# An antibody against a head decoration protein

A tryptophan on one strand of our target, a head decoration protein, is the landmark of this site. Around it lie leucine, valine and lysine side chains, and the site extends past a pair of loop aspartates to a helix rich in alanine and other nonpolar residues. What should an antibody offer such a surface?

The target sequence: MPVKTESNTLSDGLKWEQDANYSRAKVTIAYHAKAPLLAVLGQVTTSGKYKPLNPAGDDGTEKAAGISLLAVDASGGDCAGVILNDDALVNMDALVWPDAITVEQKAAAIVELSALGIKAVSVA

The starting antibody variable domains: VH: QVQLVQSGAEVKKPGASVKVSCKASGYTFTYSLMNWVRQAPRQGLEWMGMIASNNGNTRYAQKFKDRVTMTRDTSTSTVYMELSSLRSEDTAVYYCARIDVFYPGGPMDYWGQGTLVTVSS VL: DIVMTQTPLSLSVTPGQPASISCRSSESLDIGDWGGFLYWYLHKPGQPPQLLIYLGSNLYSGVPDRFSGSGSGTDFTLKISRVEAEDVGVYYCMQSLQTPYTFGGGTKVEIK

Predicted starting complex, target first:
Amino acid sequence: MPVKTESNTLSDGLKWEQDANYSRAKVTIAYHAKAPLLAVLGQVTTSGKYKPLNPAGDDGTEKAAGISLLAVDASGGDCAGVILNDDALVNMDALVWPDAITVEQKAAAIVELSALGIKAVSVA
Amino acid sequence: QVQLVQSGAEVKKPGASVKVSCKASGYTFTYSLMNWVRQAPRQGLEWMGMIASNNGNTRYAQKFKDRVTMTRDTSTSTVYMELSSLRSEDTAVYYCARIDVFYPGGPMDYWGQGTLVTVSS
Amino acid sequence: DIVMTQTPLSLSVTPGQPASISCRSSESLDIGDWGGFLYWYLHKPGQPPQLLIYLGSNLYSGVPDRFSGSGSGTDFTLKISRVEAEDVGVYYCMQSLQTPYTFGGGTKVEIK
């Protein structure tokens, strides 16, 4: 039986949400950013736009602010995106992280997501 | 060993504010969410909200969101809960309780000793 | 808000006898094969609440194995196979699937 990994990739990561109208938000993915499906995102403080978490940054994107529910490539300009930003449960092992992120930085982001109501857990 | 040590009992008048502290030790403070839970006399447990220890992001129960402020100081591994515009109904024991985000299921596993706040004229 | 309803409100138990506490949630707490997002706490007088069971049925470290949790969906049960004097207190179920996190009303367990 072929595994429908591409069609089931969101459901492998997003295990529960209260209500899509409540737990999801339409956002703008900032110019130059690429947001893979299930990427942990930060929010730029000055513009309110989203891009992948940048733990070393100082523009607000060093703080986890949501999880991308679409694969979005904004290399040609700002793009519409959808994020998870409230009451939901995700598989911790399915999240997509920026390159070279440390365990300490992952812990910080997971703590930040939990404060939004997004629980990133493993069952092991 | 994990410890959460809270500030001492407070007596306040209606309309005042109270700020309770919770000092953490024995674990990596920034891996945790700190929750505040209270219990009024002869009543059950009531969750008030939580704060991410690393960056100070908060989530408050709707009932408290206009009156509660949670903050933290990573240099002292301490979280604070301030409740303003106190009423007699706010008389309760206030607990801090941690969640280690890496523990399966994310339970509130360690609790402070509690802080009695009494609101009376 | 998810409402958590515990029964009974109190139990008076002969030492060494079993006890059973029910918790019902207003919405399902199950997440597929991940179990229920339900926890059990014991609150003894003069002490903070202590965790007994997490994720519906998992025994927290250091908790005696006479405690067990079971259930699924909206119906969960805490059992104590042989009640001892140290088990006296108020038992609470709690959910953390969605905010606000909510507790049951409590079940007081006493020794008769």
């Amino acid at each position: 039986m072929p595994v429908k990994t591409e069609s089931n990739t969101l459901s492998d990561g997003l295990k529960w949400e209260q209500d899509a109208n409540y737990s999801r938000a339409k956002v703008t993915i900032a110019y130059h950013a690429k947001a893979p499906l299930l990427a942990v995102l930060g929010q730029v403080t000055t513009s309110g736009k989203y891009k992948p978490l940048n733990p070393a940054g100082d523009d607000g994107t060093e703080k986890a602010a949501g999880i991308s529910l679409l694969a979005v490539d904004a290399s040609g300009g700002d793009c519409a995106g959808v994020i998870l930003n409230d009451d939901a449960l995700v598989n911790m092992d399915a999240l997509v992280w920026p390159d070279a992120i440390t365990v300490e930085q992952k812990a910080a982001a997971i703590v930040e997501l939990s404060a939004l109501g997004i629980k990133a857990v493993s069952v092991a | 060993q994990v410890q959460l040590v809270q500030s001492g009992a407070e007596v306040k008048k209606p309309g005042a504010s109270v700020k309770v502290s919770c000092k953490a030790s024995g674990y990596t403070f920034t891996y945790s969410l700190m929750n505040w839970v209270r219990q009024a006399p002869r009543q059950g447990l009531e969750w008030m909200g939580m704060i991410a220890s690393n960056n100070g992001n908060t989530r408050y129960a709707q009932k408290f969101k206009d009156r509660v402020t949670m903050t933290r100081d990573t240099s002292t591994s301490t979280v604070y809960m301030e409740l303003s515009s106190l009423r007699s109904e706010d008389t309760a024991v206030y607990y801090c309780a941690r969640i280690d985000v890496f523990y399966p299921g994310g339970p509130m596993d360690y609790w402070g000793q509690g802080t009695l706040v009494t609101v009376s004229s | 808000d998810i409402v958590m309803t515990q029964t009974p409100l109190s139990l008076s138990v002969t030492p060494g006898q079993p006890a059973s506490i029910s918790c019902r949630s207003s919405e399902s707490l199950d997440i597929g094969d991940w179990g229920g997002f339900l926890y059990w706490y014991l609150h003894k007088p003069g002490q903070p609440p202590q965790l007994l069971i997490y994720l519906g049925s998992n025994l927290y470290s250091g908790v005696p194995d006479r405690f067990s949790g079971s259930g699924s969906g909206t119906d969960f049960t805490l059992k104590i196979s042989r009640v001892e004097a140290e088990d006296v207190g108020v038992y609470y179920c709690m959910q953390s699937l969605q905010t606000p996190y909510t507790f049951g009303g409590g079940t007081k367990v006493e020794i008769k």

All structures and binding outcomes here are computed rather than measured. Numbering runs sequentially along each chain, without an antibody scheme. At the outset, the heavy chain covers the target helix around Val111 and Ala115, while the light chain meets target Trp16 and Leu89. Each variant is built on and compared with the best so far, which we call the working design.

## The strand patch and the helix face

How does the variant with light-chain Ile31 to Gly bind, compared with the starting design? It is predicted to bind more weakly. This CDR-L1 isoleucine rests against target Trp16 and Leu89, and glycine has no side chain to cover them. Lost nonpolar contact is the likely cause, though the variant yields no reliable structure.

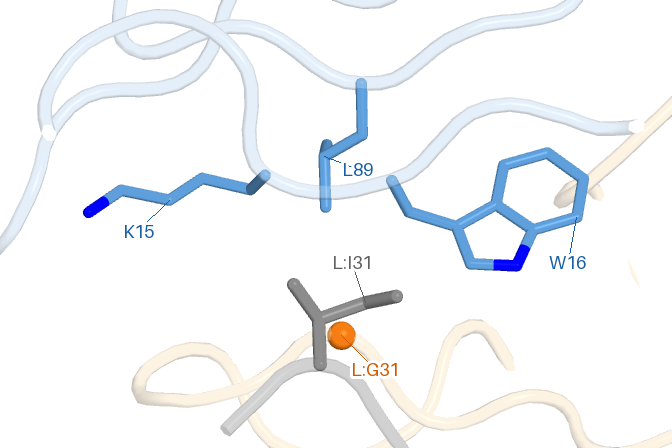
Light-chain Ile31 (gray) to Gly (orange), with target Lys15, Trp16 and Leu89 in blue. Only one of the repeated predictions is pictured each time, with dashes for its possible hydrogen bonds; the description keeps to bonds found in a majority of the models.

Does a variant combining heavy-chain Tyr31 to Leu, heavy-chain Leu33 to Gln and light-chain Ile31 to Glu bind less well? Yes, far less well, by prediction. In CDR-H1, the tyrosine meets target Glu104 and Ala107, and the leucine meets Val111, Ser114 and Ala115. The replacements cannot be placed with confidence. Polar groups may suit the helix face and target Trp16 poorly, but we cannot apportion the blame.

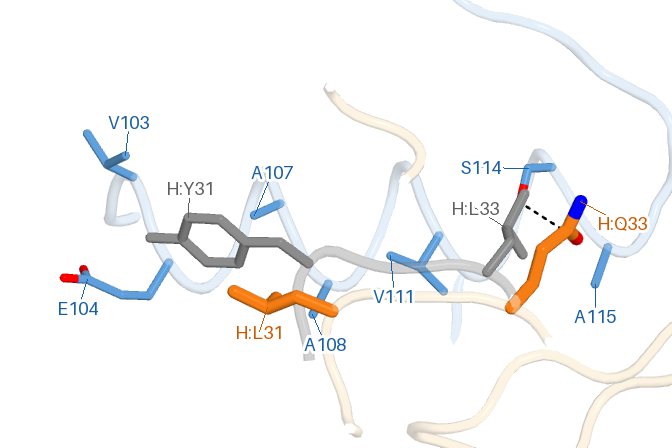
Heavy-chain Tyr31 to Leu and Leu33 to Gln, beside target Glu104, Ala107, Val111 and Ala115.

What is the outcome of heavy-chain Ala52 to Asn with light-chain Leu97 to Ile? A large reduction in predicted binding. The CDR-H2 alanine sits against target Val111, and the CDR-L3 leucine against target Trp16. Asparagine adds bulk and polarity, while isoleucine branches closer to the backbone. Either could spoil the fit, and no dependable structure tells us which.

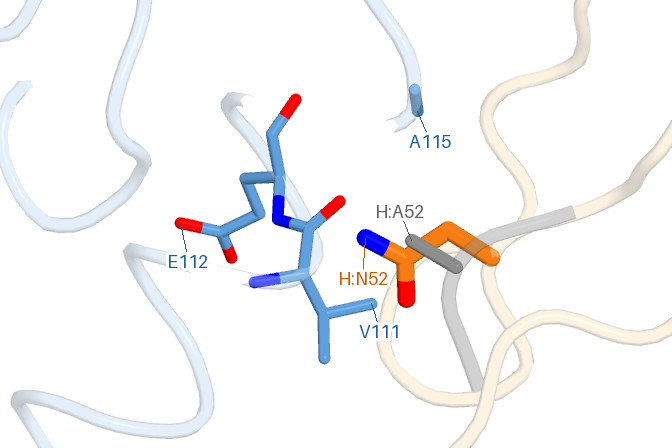
Heavy-chain Ala52 to Asn, near target Val111, Glu112 and Ala115.

How does binding compare after heavy-chain Asn54 to Lys, heavy-chain Arg59 to His and light-chain Trp34 to Gln? It is predicted to be far weaker. The asparagine hydrogen-bonds to target Glu112 and the Ala108 backbone, and the arginine forms salt bridges with target Asp86 and Asp87. The tryptophan spreads over target Lys15, Leu89, Asn91, Val121 and Val123. All these contacts are at risk together, and the new arrangement is uncertain.

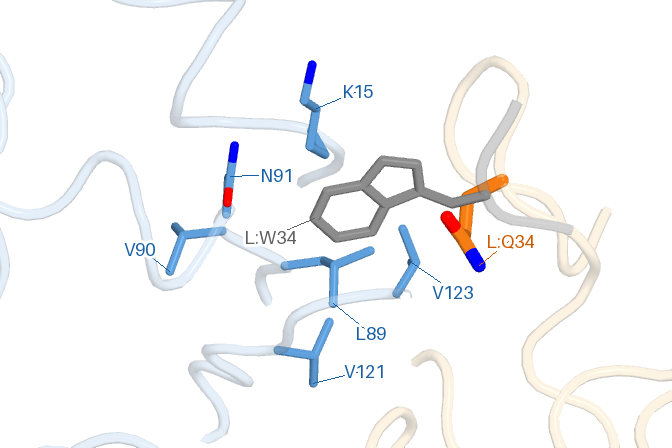
Light-chain Trp34 to Gln, overlaid on the earlier design's pose, with target Lys15, Leu89, Val121 and Val123.

Does the variant with heavy-chain Thr30 to Arg, Leu33 to Val and Gly105 to Ala bind less well? No, it is expected to bind about as well. Positions 30 and 105 previously only graze the target; now the arginine pairs with target Glu104, and the alanine makes a backbone hydrogen bond to target Ser122. Valine keeps target Val111 but loses Ser114 and Ala115. Gains and losses may cancel, and the working design stays unchanged.

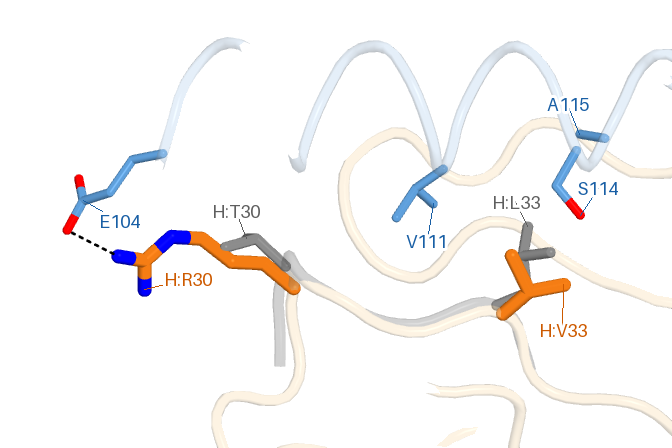
Heavy-chain Leu33 to Val and Thr30 to Arg, with target Glu104, Val111, Ser114 and Ala115.

## The light-chain loops and their heavy-chain neighbours

What does light-chain Gln98 to His do to binding? The prediction is a reduction. This CDR-L3 glutamine lies against target Trp16 and Asp87 and hydrogen-bonds to Gln18. A rigid ring may fit that space less readily than a flexible amide, although the histidine's position is unresolved.

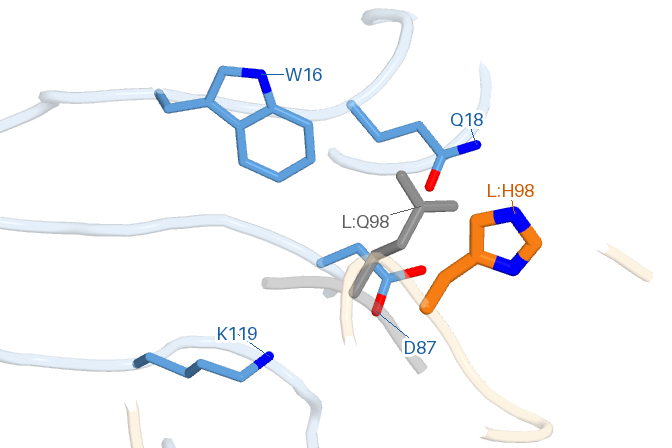
Light-chain Gln98 to His, among target Trp16, Gln18, Asp87 and Lys119.

How does the variant with light-chain Trp34 to Glu and Phe37 to Met compare with the working design? Its computed binding is weaker. Both original CDR-L1 rings touch target Leu89. With no trustworthy model of the variant, we can only infer that a carboxylate and a flexible chain cover this largely nonpolar patch less well.

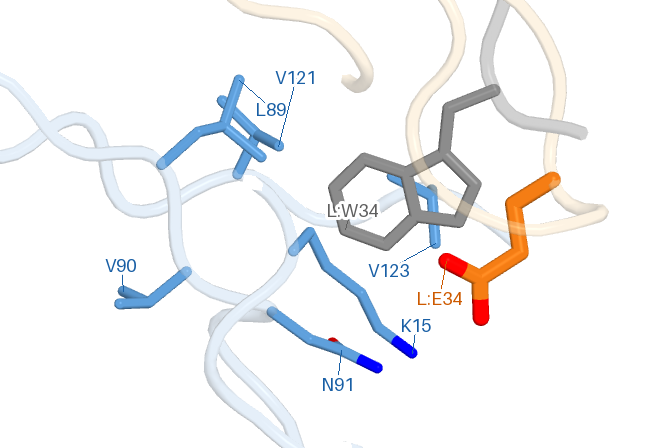
Light-chain Trp34 to Glu, facing target Lys15, Leu89, Val121 and Val123.

Does the antibody bind less well with heavy-chain Phe102 to Val, light-chain Trp34 to Leu and light-chain Thr99 to His? Yes, predicted binding falls steeply. The CDR-H3 phenylalanine contacts target Ala107, and the threonine hydrogen-bonds to target Asp87 through both backbone and side chain. Shrinking the aromatics and replacing the hydroxyl could each contribute, but the new contacts are unknown.

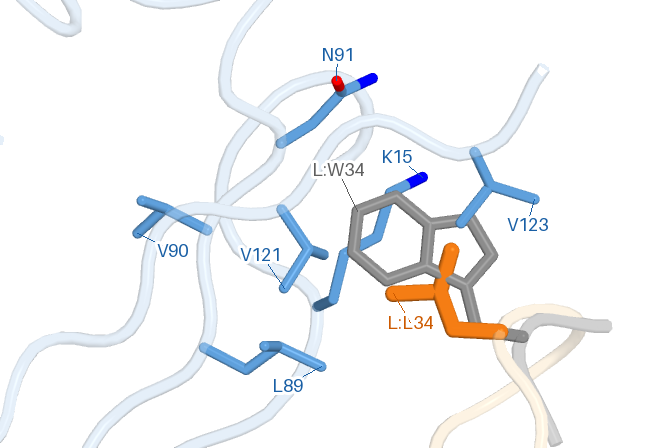
Light-chain Trp34 to Leu, with target Lys15, Leu89, Val121 and Val123.

What follows from heavy-chain Asn54 to His with light-chain Ser96 to Gly? A large reduction in modelled binding, with no reliable bound structure. Histidine may fail to reproduce the asparagine's hydrogen bonds to the helix. The serine bonds to target Lys119 through its backbone, which glycine retains, so any cost there might come from added flexibility.

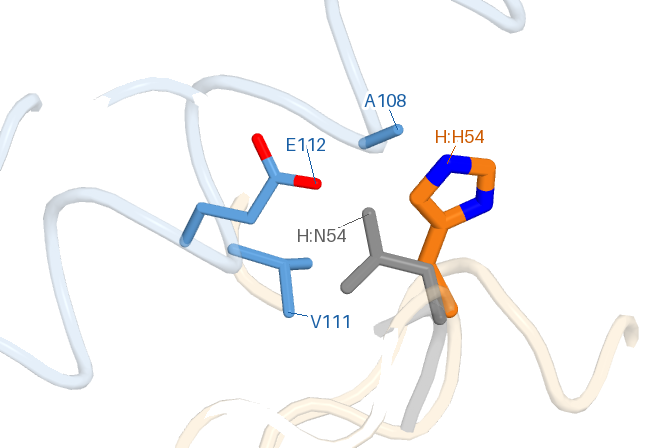
Heavy-chain Asn54 to His, overlaid on the earlier design's pose, beside target Ala108, Val111 and Glu112.

## The charged residues and the adjoining helix

How does the light-chain Tyr101 to Glu variant bind, compared with the working design? It is predicted to bind more tightly. The tyrosine only brushes target Lys119, whereas glutamate forms a salt bridge with it. That pairing plausibly outweighs losses elsewhere, including the hydrogen bond from heavy-chain Asn55 to target Glu112. This variant becomes the working design.

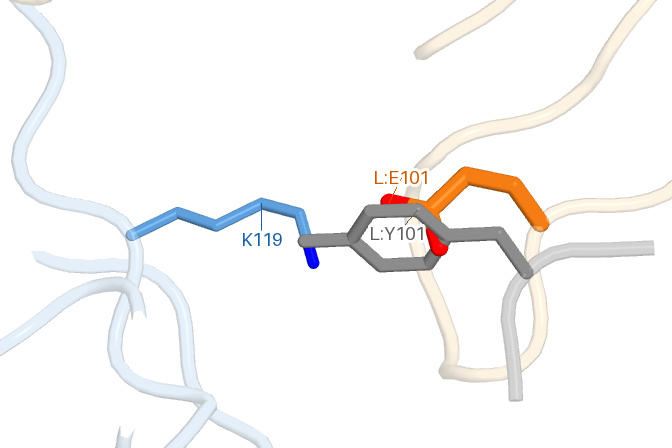
Light-chain Tyr101 to Glu, next to target Lys119.

Does a variant with heavy-chain Leu33 to Val, heavy-chain Arg59 to Lys and light-chain Glu101 to Asp bind less well? No, about equally well in the prediction. Lysine still pairs with target Asp86 and Asp87, and aspartate with target Lys119, although contacts with target Ser114 and Leu116 disappear. Preserving the charges may be enough here. These mutations are not carried forward.

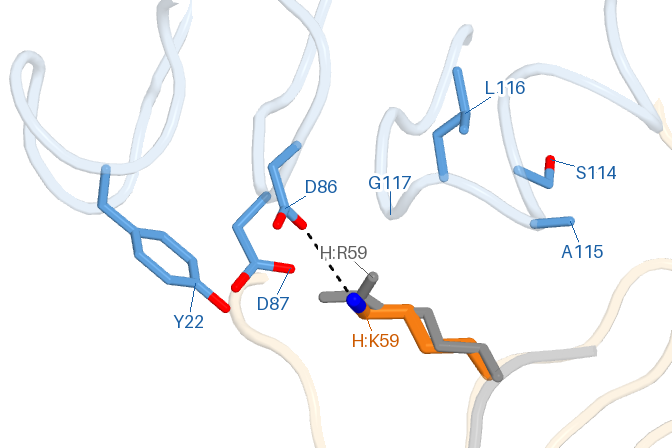
Heavy-chain Arg59 to Lys, with target Asp86, Asp87, Leu116 and Gly117.

What is the binding outcome of heavy-chain Ala52 to Tyr? A large predicted reduction. In the working design, the alanine makes only glancing contact with target Val111 and Ala115. Light contact need not mean spare room: the ring probably crowds the helix, though no confident structure confirms this.

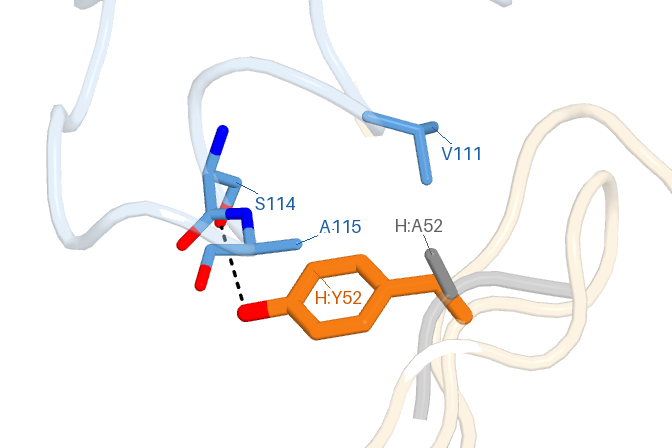
Heavy-chain Ala52 to Tyr, beside target Val111, Ser114 and Ala115.

How does the antibody bind with heavy-chain Asn57 to Thr, light-chain Phe37 to Tyr and light-chain Gln98 to Thr? More tightly, according to the prediction. Heavy-chain Thr57 settles against target Ala115, which the asparagine scarcely reaches. Light-chain Tyr37 keeps target Leu89 and trades Val121 for Lys119, while light-chain Thr98 stays on target Trp16. Light-chain Asp33 also gains a salt bridge to target Lys15. No single mutation can claim the gain, and all three enter the working design.

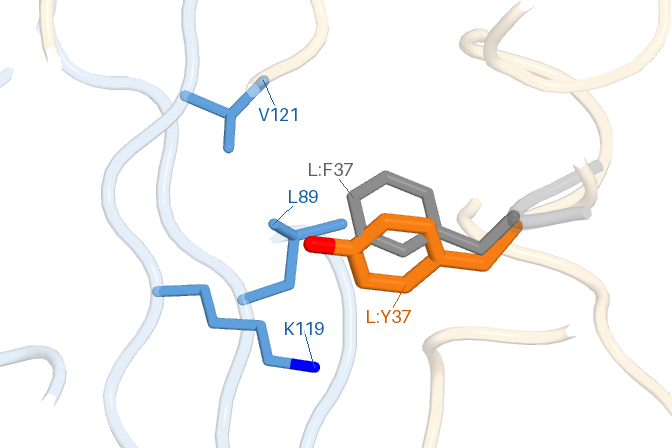
Light-chain Phe37 to Tyr, with target Leu89, Lys119 and Val121.

## The valine patch and the flanks of the helix

Does the variant with heavy-chain Pro104 to Ile and light-chain Trp34 to Tyr bind less well? Yes, it is modelled to bind far less well. The proline touches target Val123 and Ala124, whereas isoleucine meets Val121. Tyrosine keeps target Lys15 and Val121 but loses the tryptophan's reach to Leu89, Asn91 and Val123. Reduced coverage of this patch is a plausible cause, to which both mutations may contribute.

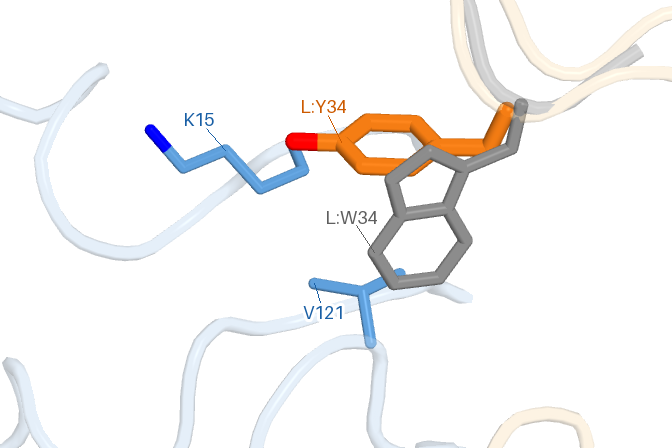
Light-chain Trp34 to Tyr, with the earlier binder overlaid on the new pose, near target Lys15 and Val121.

What comes of heavy-chain Asn55 to Ser with light-chain Glu101 to Tyr? An improvement in predicted binding. Serine lies against target Lys63 and Glu112, where asparagine only skims the latter, and heavy-chain Leu33, Val101 and Phe102 gain helix contacts as some others are lost. The returning tyrosine gives up the salt bridge to target Lys119, so a better seat on the helix may compensate. Both mutations join the working design, though their separate effects here are unknown.

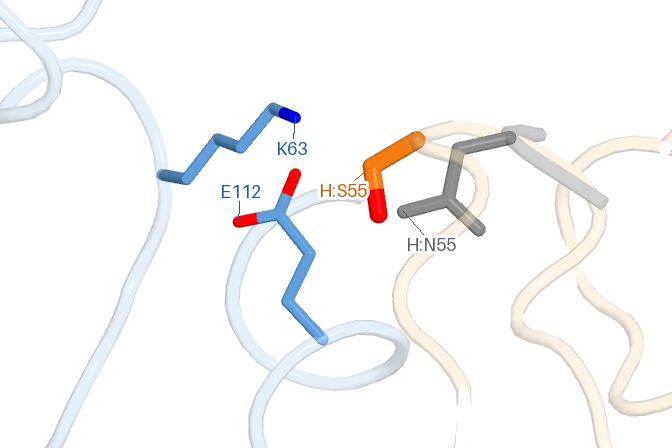
Heavy-chain Asn55 to Ser, with target Lys63 and Glu112.

How does the variant with light-chain Trp34 to Met and Leu97 to Glu compare? It is expected to bind far more weakly. Methionine lacks the broad ring that covers target Lys15, Leu89, Val121 and Val123, and glutamate puts a charge where leucine meets target Trp16. Both are reasonable suspects, but the complex cannot be modelled reliably.

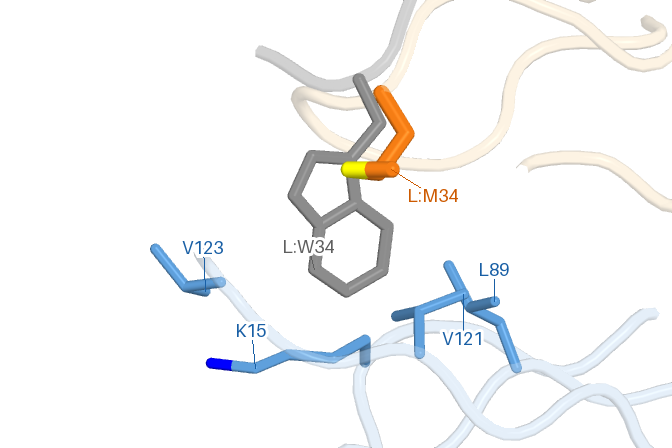
Light-chain Trp34 to Met, facing target Lys15, Leu89, Val121 and Val123.

Does the heavy-chain Leu33 to Trp variant bind less well than the working design? Yes, its computed binding is much poorer. Leucine fits against target Ser114 and Ala115. The tryptophan's placement is uncertain, but since variants carrying the smaller valine hold their ground, excess bulk is the likely explanation.

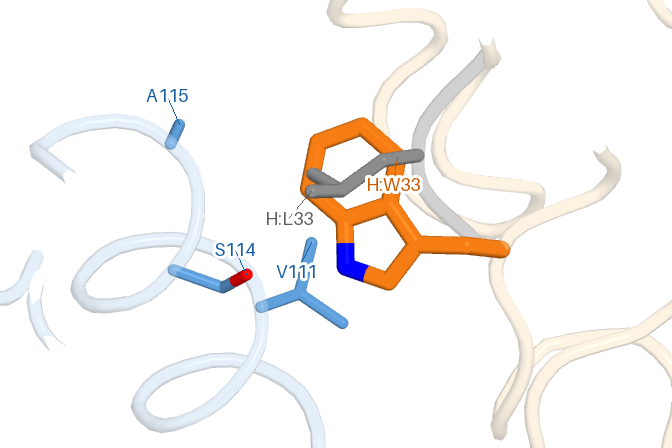
Heavy-chain Leu33 to Trp, beside target Val111, Ser114 and Ala115.

## The whole interface

The best design of the series differs from the start by heavy-chain Asn55 to Ser and Asn57 to Thr, and light-chain Phe37 to Tyr and Gln98 to Thr. It is predicted to bind far better than the start, with moderate confidence in the modelled interface.

Its sequence: VH: QVQLVQSGAEVKKPGASVKVSCKASGYTFTYSLMNWVRQAPRQGLEWMGMIASNSGTTRYAQKFKDRVTMTRDTSTSTVYMELSSLRSEDTAVYYCARIDVFYPGGPMDYWGQGTLVTVSS VL: DIVMTQTPLSLSVTPGQPASISCRSSESLDIGDWGGYLYWYLHKPGQPPQLLIYLGSNLYSGVPDRFSGSGSGTDFTLKISRVEAEDVGVYYCMQSLTTPYTFGGGTKVEIK

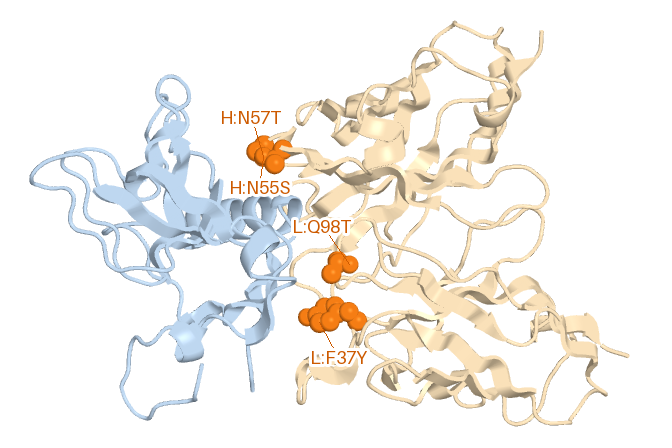
The final complex, with the target pale blue, the antibody pale orange and side chains that differ from the start as orange spheres.

So what does this target want? On the strands, the predictions favor broad nonpolar cover: light-chain Ile31 and Leu97 on target Trp16, and light-chain Trp34 and Tyr37 on target Leu89. Every variant replacing light-chain Trp34 fares worse, although none changes it alone.

Along the helix, they favor modest size, with alanine at heavy-chain 52, leucine or valine at heavy-chain 33, and small hydroxyl side chains at heavy-chain 55 and 57. Heavy-chain Val101 and Phe102 cover target Ile110 and Val111, while heavy-chain Asn54 bonds to the helix backbone.

At the target's aspartates, the favored designs keep a positive charge at heavy-chain 59 and a hydrogen-bonding threonine at light-chain 99. A glutamate facing target Lys119 helps on its own, yet the best design does without it. The predictions argue against large rings at heavy-chain 33 and 52, histidine at light-chain 98, and stripping away or charging the nonpolar side chains over target Trp16 and Leu89.